# Editing a minibinder against archaeal ribosomal protein eS6

The target is the archaeal small ribosomal subunit protein eS6.

Target sequence: MTYRVVISQKDRAMQITVEPNNFLKAFLGKKIGDTIDGGLIGYPGYEFIITGGSDVAGFPMRKDVAGGIKKRILVSKPCTGVRGKRIKKGDRIRILVRGNTITDQIVQVNCVVTKEGKVQLFIDKKEGDADAAPAEGAEAAKDDKKKKKK

Starting binder: QVVVSKKEARRMRRRVRRMARRMVRRKARRKGLSPYEYYREYHRLKFYLENKWWDTANELYNQ

Co-folded model of the target and the binder:
């Protein structure tokens, strides 16, 4: 079972894989909106707020559904992923949602940094720096070869 | 671990959502999915594609 954490801060995000024991120790029993300590996931000194998550089947957690259960709720309107010619007035469909509490069935947690530690979280910016220097000339040489091969 | 800008993450999520919708819509046309089946398949596929994107990005970063 692969456990993942998506960490966001301001204009950056990353996904990490966390050992199952550390994931459960850090997140089990927590709810959307709770603060967790980053030490168990490799970022000591950091604090994160849980913003959401997904279970093993991919169902998203919902803040407005209490508990750590999967709950079938009735919806009468199209929502994300719910569209169909079968939706008539008076008709309802049951969808399965995950509650707001993290259990051992949650395999991904999304969180946002609220307190920074001493270690810089986002050190490698090579992908961002590549945007700053795109005109190196190597692309121009490639175009010359295409032009000749007409 | 690969670090992306929020702009890139939003772009990735939009592309993943669009791809998931297209693929599930195609499956629904072939097999006749109920609204609940459509919902289930959409979220399953979206989650899979998001994680595949992250896994691919991390693999390329470590190369």
């Amino acid at each position: 079972m692969t456990y993942r954490v998506v960490i966001s801060q301001k204009d950056r995000a990353m996904q990490i894989t966390v050992e199952p024991n550390n994931f459960l120790k850090a997140f089990l029993g927590k709810k959307i909106g709770d603060t967790i300590d980053g030490g168990l996931i490799g970022y000591p000194g950091y604090e994160f707020i849980i913003t959401g998550g997904s279970d093993v089947a991919g169902f998203p957690m919902r803040k407005d559904v209490a508990g750590g259960i999967k709950k079938r709720i009735l919806v009468s309107k199209p929502c994300t992923g719910v569209r169909g010619k079968r939706i008539k007035k008076g008709d309802r469909i049951r969808i399965l949602v995950r509650g707001n509490t993290i259990t051992d069935q949650i395999v991904q947690v999304n969180c946002v940094v609220t307190k920074e530690g001493k270690v810089q979280l986002f050190i490698d910016k090579k992908e961002g720096d590549a945007d700053a220097a795109p005109a190196e000339g190597a692309e121009a040489a490639k175009d010359d070869k295409k032009k000749k091969k007409k | 671990q690969v670090v992306v800008s929020k702009k890139e993450a939003r772009r990735m999520r939009r592309r993943v959502r669009r791809m998931a919708r297209r693929m599930v819509r195609r499956k629904a046309r072939r097999k006749g999915l109920s609204p609940y089946e459509y919902y289930r398949e959409y979220h399953r596929l979206k989650f899979y594609l998001e994680n595949k994107w992250w896994d691919t990005a991390n693999e390329l970063y470590n190369q």

All structures here are computed, and each effect comes from comparing predicted interfaces rather than from measurement.

## 1. K6→L and Y61→H

Binder K6, in the first helix, lies against target K10, D11 and R12 and hydrogen bonds to the backbone of the first two. Y61, near the end of the second helix, has no lasting contact.

Predicted binding is essentially unchanged, so the starting design remains the template, the best design so far. L6 gives up target K10 but keeps R12 and the backbone bond to D11, while H61 meets target K126. A bond between backbones needs no particular side chain, which may explain the tolerance.

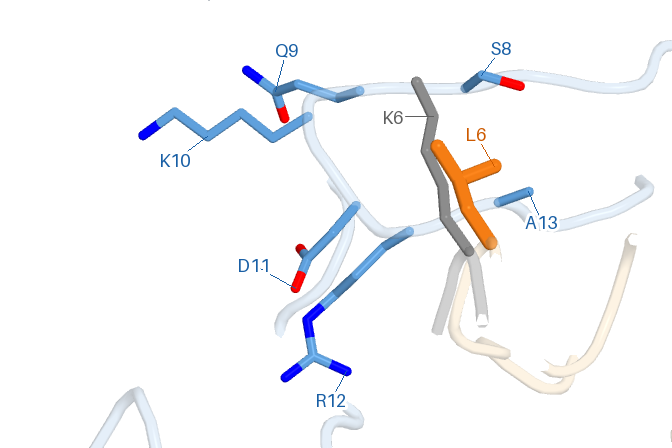
K6→L beside target K10, D11 and R12, with the old side chain in gray, the new one in orange and target residues in blue. Dashes in these pictures mark polar contacts in a single prediction; only those that persist from model to model count as bonds in the text.

## 2. S5→T and F47→Y

S5, in the binder's opening loop, grazes target D11 and R12. F47, on the second helix, rests on target S54, G58, V107 and Q108.

The pair has no appreciable effect on predicted binding and is set aside. Although the pose shifts, both new residues keep the old partners. Tyrosine preserves the aromatic ring, and its hydroxyl finds no hydrogen bond.

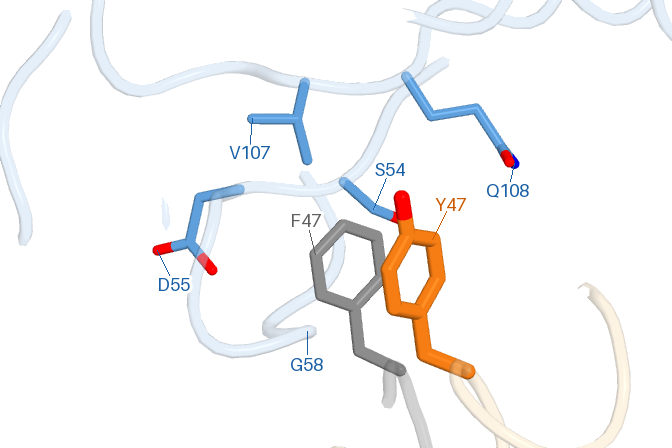
F47→Y with target S54, G58, V107 and Q108.

## 3. Y36→L and R44→H

Both edits fall in the second helix, where Y36 leans on target I95 and L96, and R44 only brushes target A57.

Modelled binding holds level, and the template stays. L36 covers the same hydrophobic pair, suggesting that an aliphatic side chain can stand in for the ring. H44 hydrogen bonds to the backbone of target A57, with no evident net benefit.

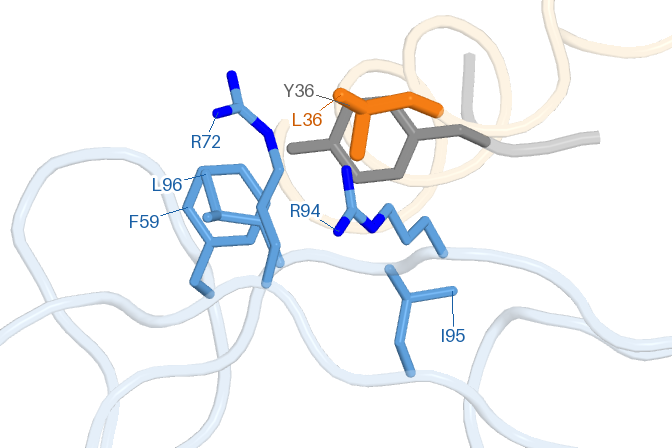
Y36→L near target I95 and L96.

## 4. K46→R and F47→L

Binder K46 has no steady partner, while its neighbor F47 covers target S54, G58, V107 and Q108.

Together these edits are predicted to boost binding, and the variant becomes the template. In a shifted pose, R46 hydrogen bonds to target S54 and the backbone of G58, and the smaller L47 lets go of V107. Binder H43 gains target G58, while Y36 loses target I95. Arginine's guanidinium group may reach acceptors that lysine misses, though this variant cannot separate the two edits.

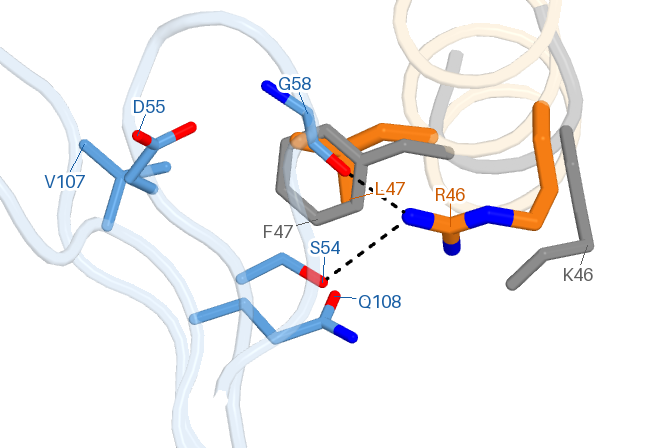
F47→L and K46→R around target S54, G58 and Q108.

## 5. L47→F and W53→L

This variant restores phenylalanine at 47, where leucine touches target S54, G58 and Q108. It also replaces W53, a second-helix residue that skims target A133.

The combination is predicted to diminish binding and is dropped. F47 recovers target V107, but binder R46 loses its bond to target S54, H43 leaves target G58, and L53 has no stable contact. The ring might disturb its neighbors, or the tryptophan might help support the binder's fold.

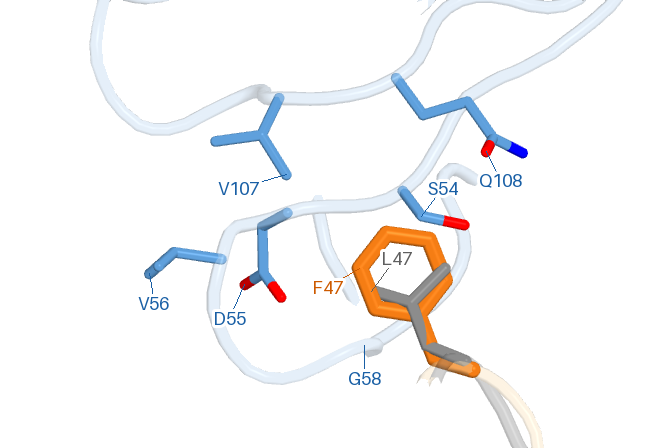
L47→F among target S54, G58, V107 and Q108.

## 6. L33→F and L47→F

The same reversal at 47, over target S54, G58 and Q108, now accompanies an edit to L33, which sits in the loop between the helices without a regular target partner.

This time predicted binding hardly moves, and the template is retained. F33 makes no steady contact. F47 again gains target V107, and binder R46 and H43 suffer the same losses as before. Those losses therefore seem insufficient to explain variant 5, which casts suspicion on W53→L without isolating it.

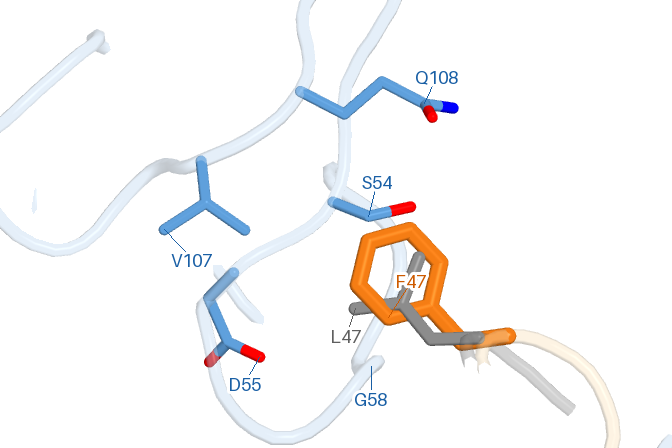
L47→F beside target S54, G58, V107 and Q108.

## 7. W54→Q and T56→Y

W54, late in the second helix, lies across M14 and Q15 on a target strand. Binder T56 has no persistent contact.

The pair is predicted to diminish binding sharply and is discarded. The complex no longer settles into a reliable pose, so new contacts cannot be read. Glutamine probably cannot replace the broad indole surface, although the bulky tyrosine at 56 could also be responsible.

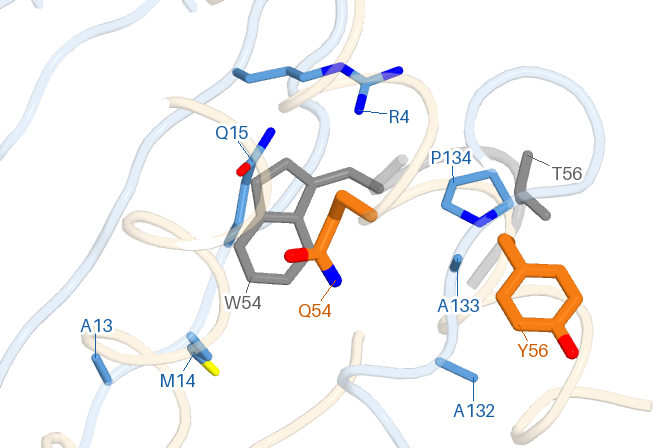
W54→Q and T56→Y near target R4, A13, M14 and Q15.

## 8. V4→I and Y38→E

V4, in the opening loop, pairs its backbone with target A13 and also packs against that residue. Y38, early in the second helix, just reaches target G81.

The modelled effect on binding is negligible, and neither edit is kept. I4 retains the backbone bond without the packing, and E38 forms a salt bridge with target R86. Nearby, binder L33 bonds to the backbone at target R86 and P35 meets target I87. An exposed salt bridge competes with water, which may be why it brings little.

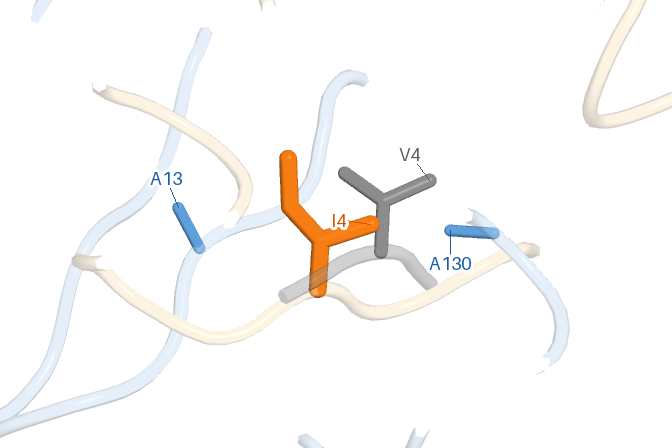
V4→I with target A13 and A130.

## 9. V4→I and Y61→H

The edit to V4, the partner of target A13, returns alongside one to Y61. In the current template, that tyrosine rests on target K125 and hydrogen bonds to it.

Binding is predicted to stay much the same, leaving the template in place. I4 keeps both bond and packing, whereas H61 only grazes target D124. Binder Y36 regains target I95, while K6 and H43 lose target K10 and G58, respectively. The K125 contact appears dispensable.

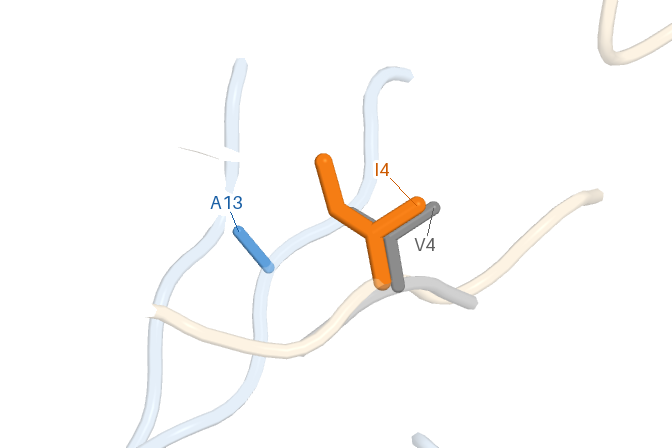
V4→I next to target A13.

## 10. A9→L and P35→L

A9, in the first helix, makes no steady contact. P35, at the start of the second, sits against target I93.

The prediction is a boost in binding, and both edits pass into the template. The pose shifts, with L35 still on target I93 and L9 lightly touching target A13. Binder H43 picks up target F59 as Y39 releases it, and K6 parts from target K10. Leucine suits an isoleucine partner and is less rigid than proline, so the helix may seat differently, but either edit could be the cause.

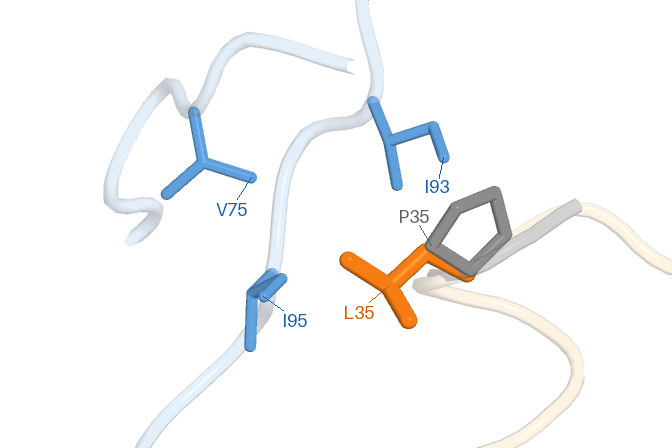
P35→L near target V75, I93 and I95, with the old binder laid onto the new pose.

## 11. V2→A and V16→A

V2, in the opening loop, makes glancing contact with target A13 and M14. V16, in the first helix, has no consistent partner on the target.

Trimming both is predicted to boost binding, and this variant takes over as the template. A2 brushes the same residues and A16 still has no partner, so the contacts do not explain the gain. Alanine favors helices more than valine does, which might steady the first helix.

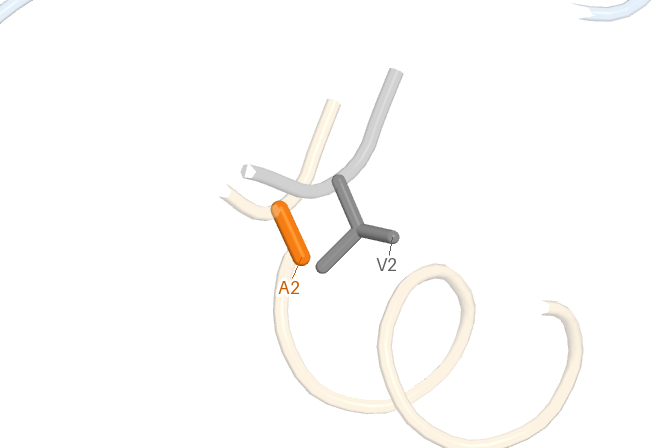
V2→A, with no target residue close enough to be drawn.

## 12. Y38→V and N51→V

On the second helix, Y38 now has no stable contact, while N51 lies against target R4 and hydrogen bonds to target Q15.

These edits diminish predicted binding, so the template stands. V51 keeps target R4 but cannot make the side-chain bond, and V38 remains unengaged. As the pose shifts, binder R13, L35 and Y39 gain contacts, while H43, R44 and Y61 lose theirs with target G58, A57 and K125, respectively. The missing bond may matter, as may placing two β-branched residues in a helix.

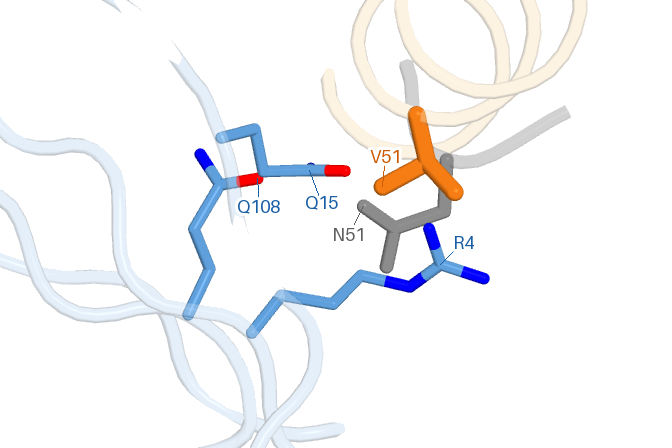
N51→V with target R4, Q15 and Q108.

## 13. L47→K and E50→R

Binder L47 now rests on target S54 and G58. E50, a helical turn along, is only just in reach of target Q108.

No real change in binding is predicted, and the edits are left behind. K47 lies along target V56 and G58 and bonds to the V56 backbone, while R50 bonds to target S54 and Q108. Binder W54 adds target V6. However, binder R40 leaves target F59, and R44 and N51 lose their bonds to target A57 and Q15. Gains and losses plausibly cancel, which also suggests that the Q15 bond is not essential.

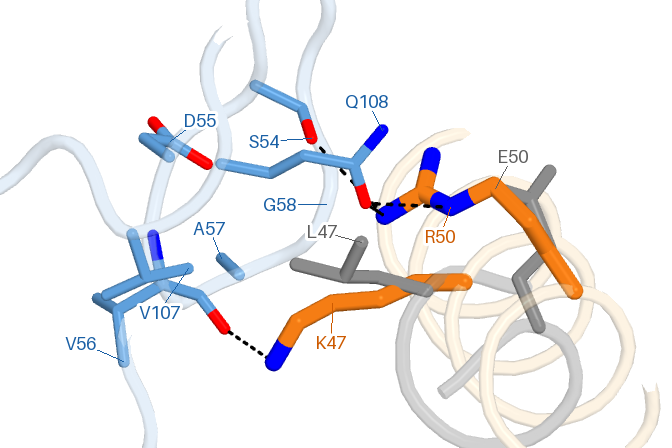
L47→K and E50→R near target S54, V56, G58 and Q108.

## 14. Q1→L and E8→N

Q1, at the binder's N-terminus, touches target M14 and I16. E8, in the first helix, has no lasting contact.

Binding is predicted to diminish, and the variant goes no further. L1 holds target I16 but loses M14, and N8 finds no partner. Binder W54 gains target V6, while binder R17 comes close to the like-charged target R83. That repulsion could contribute, as could replacing a helix-friendly glutamate with asparagine in an already very basic helix.

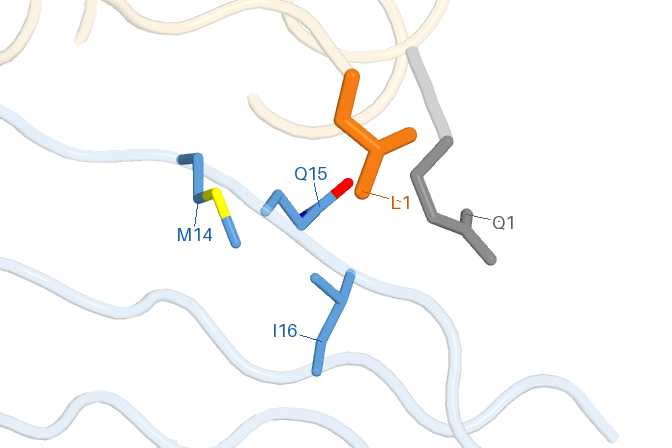
Q1→L beside target M14, Q15 and I16.

## 15. R17→N and Y36→K

R17, in the first helix, has no steady partner in the template, whereas Y36 in the second contacts target L96.

The variant leaves predicted binding about where it was and is not adopted. Neither new residue engages the target consistently, and binder R40 loses target F59. Meanwhile binder R13, R46 and E50 hydrogen bond to target N110, S54 and Q108, respectively, perhaps offsetting the lost hydrophobic contact.

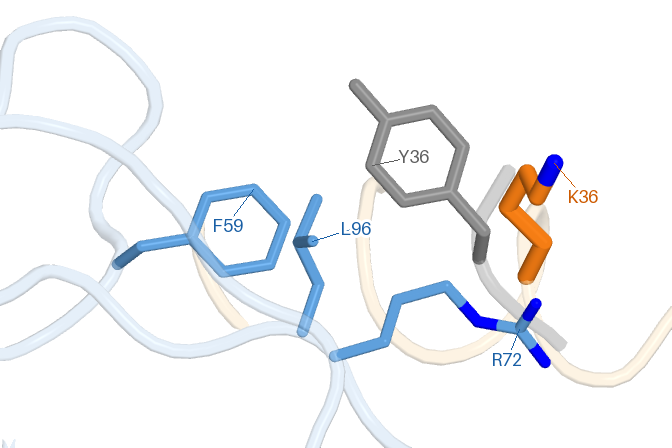
Y36→K near target F59, R72 and L96.

## 16. V4→A and Y38→I

Binder V4 has both a backbone bond and packing with target A13, and Y38 has no regular contact.

The pair is predicted to diminish binding, so the template is unchanged. A4 keeps only the backbone bond, I38 has no partner, and binder K6 slips off target R12, although Y39 gains target F59 and a bond to the L96 backbone. Variant 8 tolerates losing the A13 packing, so that alone is an unlikely explanation. Alanine may loosen the loop, or β-branching at 38, shared with variant 12, may strain the helix.

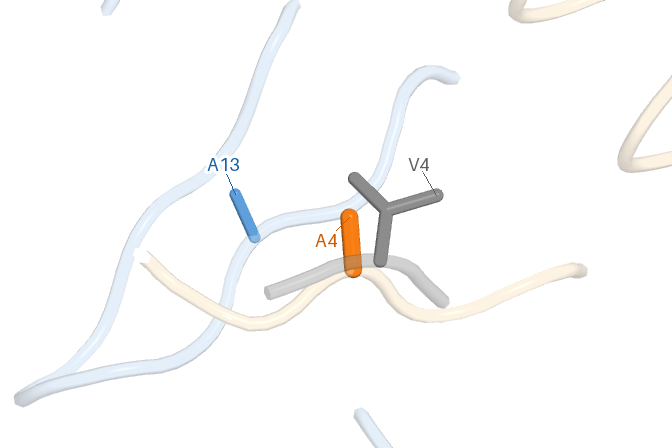
V4→A next to target A13.

## The best design and what eS6 wants

The best design is variant 11, which carries V2→A, A9→L, V16→A, P35→L, K46→R and F47→L. Its interface is confidently modelled, and the edits together are predicted to boost binding greatly over the start.

Final binder: QAVVSKKELRRMRRRARRMARRMVRRKARRKGLSLYEYYREYHRLRLYLENKWWDTANELYNQ

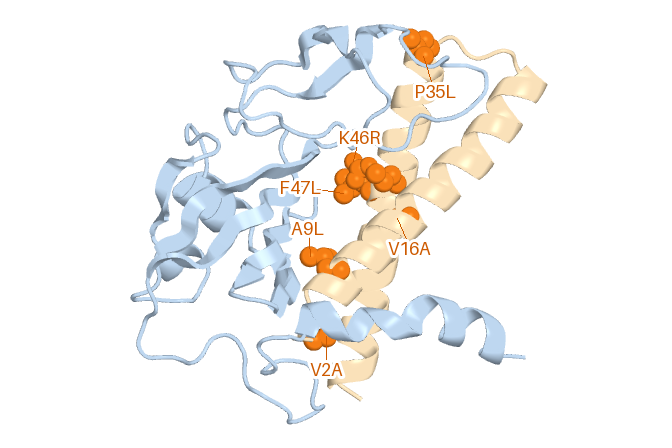
The whole final complex, with the target in pale blue, the binder in pale orange and side chains that differ from the start as orange spheres.

The predictions favor an extended N-terminal segment, with the backbones of binder residues 4 and 6 bonded to target A13 and D11. Valine or isoleucine suits position 4. On the same target strand, they favor a large aromatic at binder 54 over A13, M14 and Q15, supported by polar N51 and by acidic D55 paired with target R4.

Further along the interface, binder Y36, Y39, R40 and H43 cover the largely hydrophobic surface of target F59, P60, V82, I95 and L96, though 36 tolerates change. Arginine at 46 with leucine at 47 is favored near target S54 and G58, and 47 also accepts other side chains. Leucines at 9 and 35, and alanines at 2 and 16, are likewise supported as pairs.

Because every edit comes with a partner, the cautions are inferences. The predictions argue most strongly against replacing W54 while adding bulk at 56. They also discourage β-branched residues at 38, shrinking V4 or W53, valine at 51, and changing Q1 and E8 together. Extra polar contacts alone are no guarantee of better predicted binding.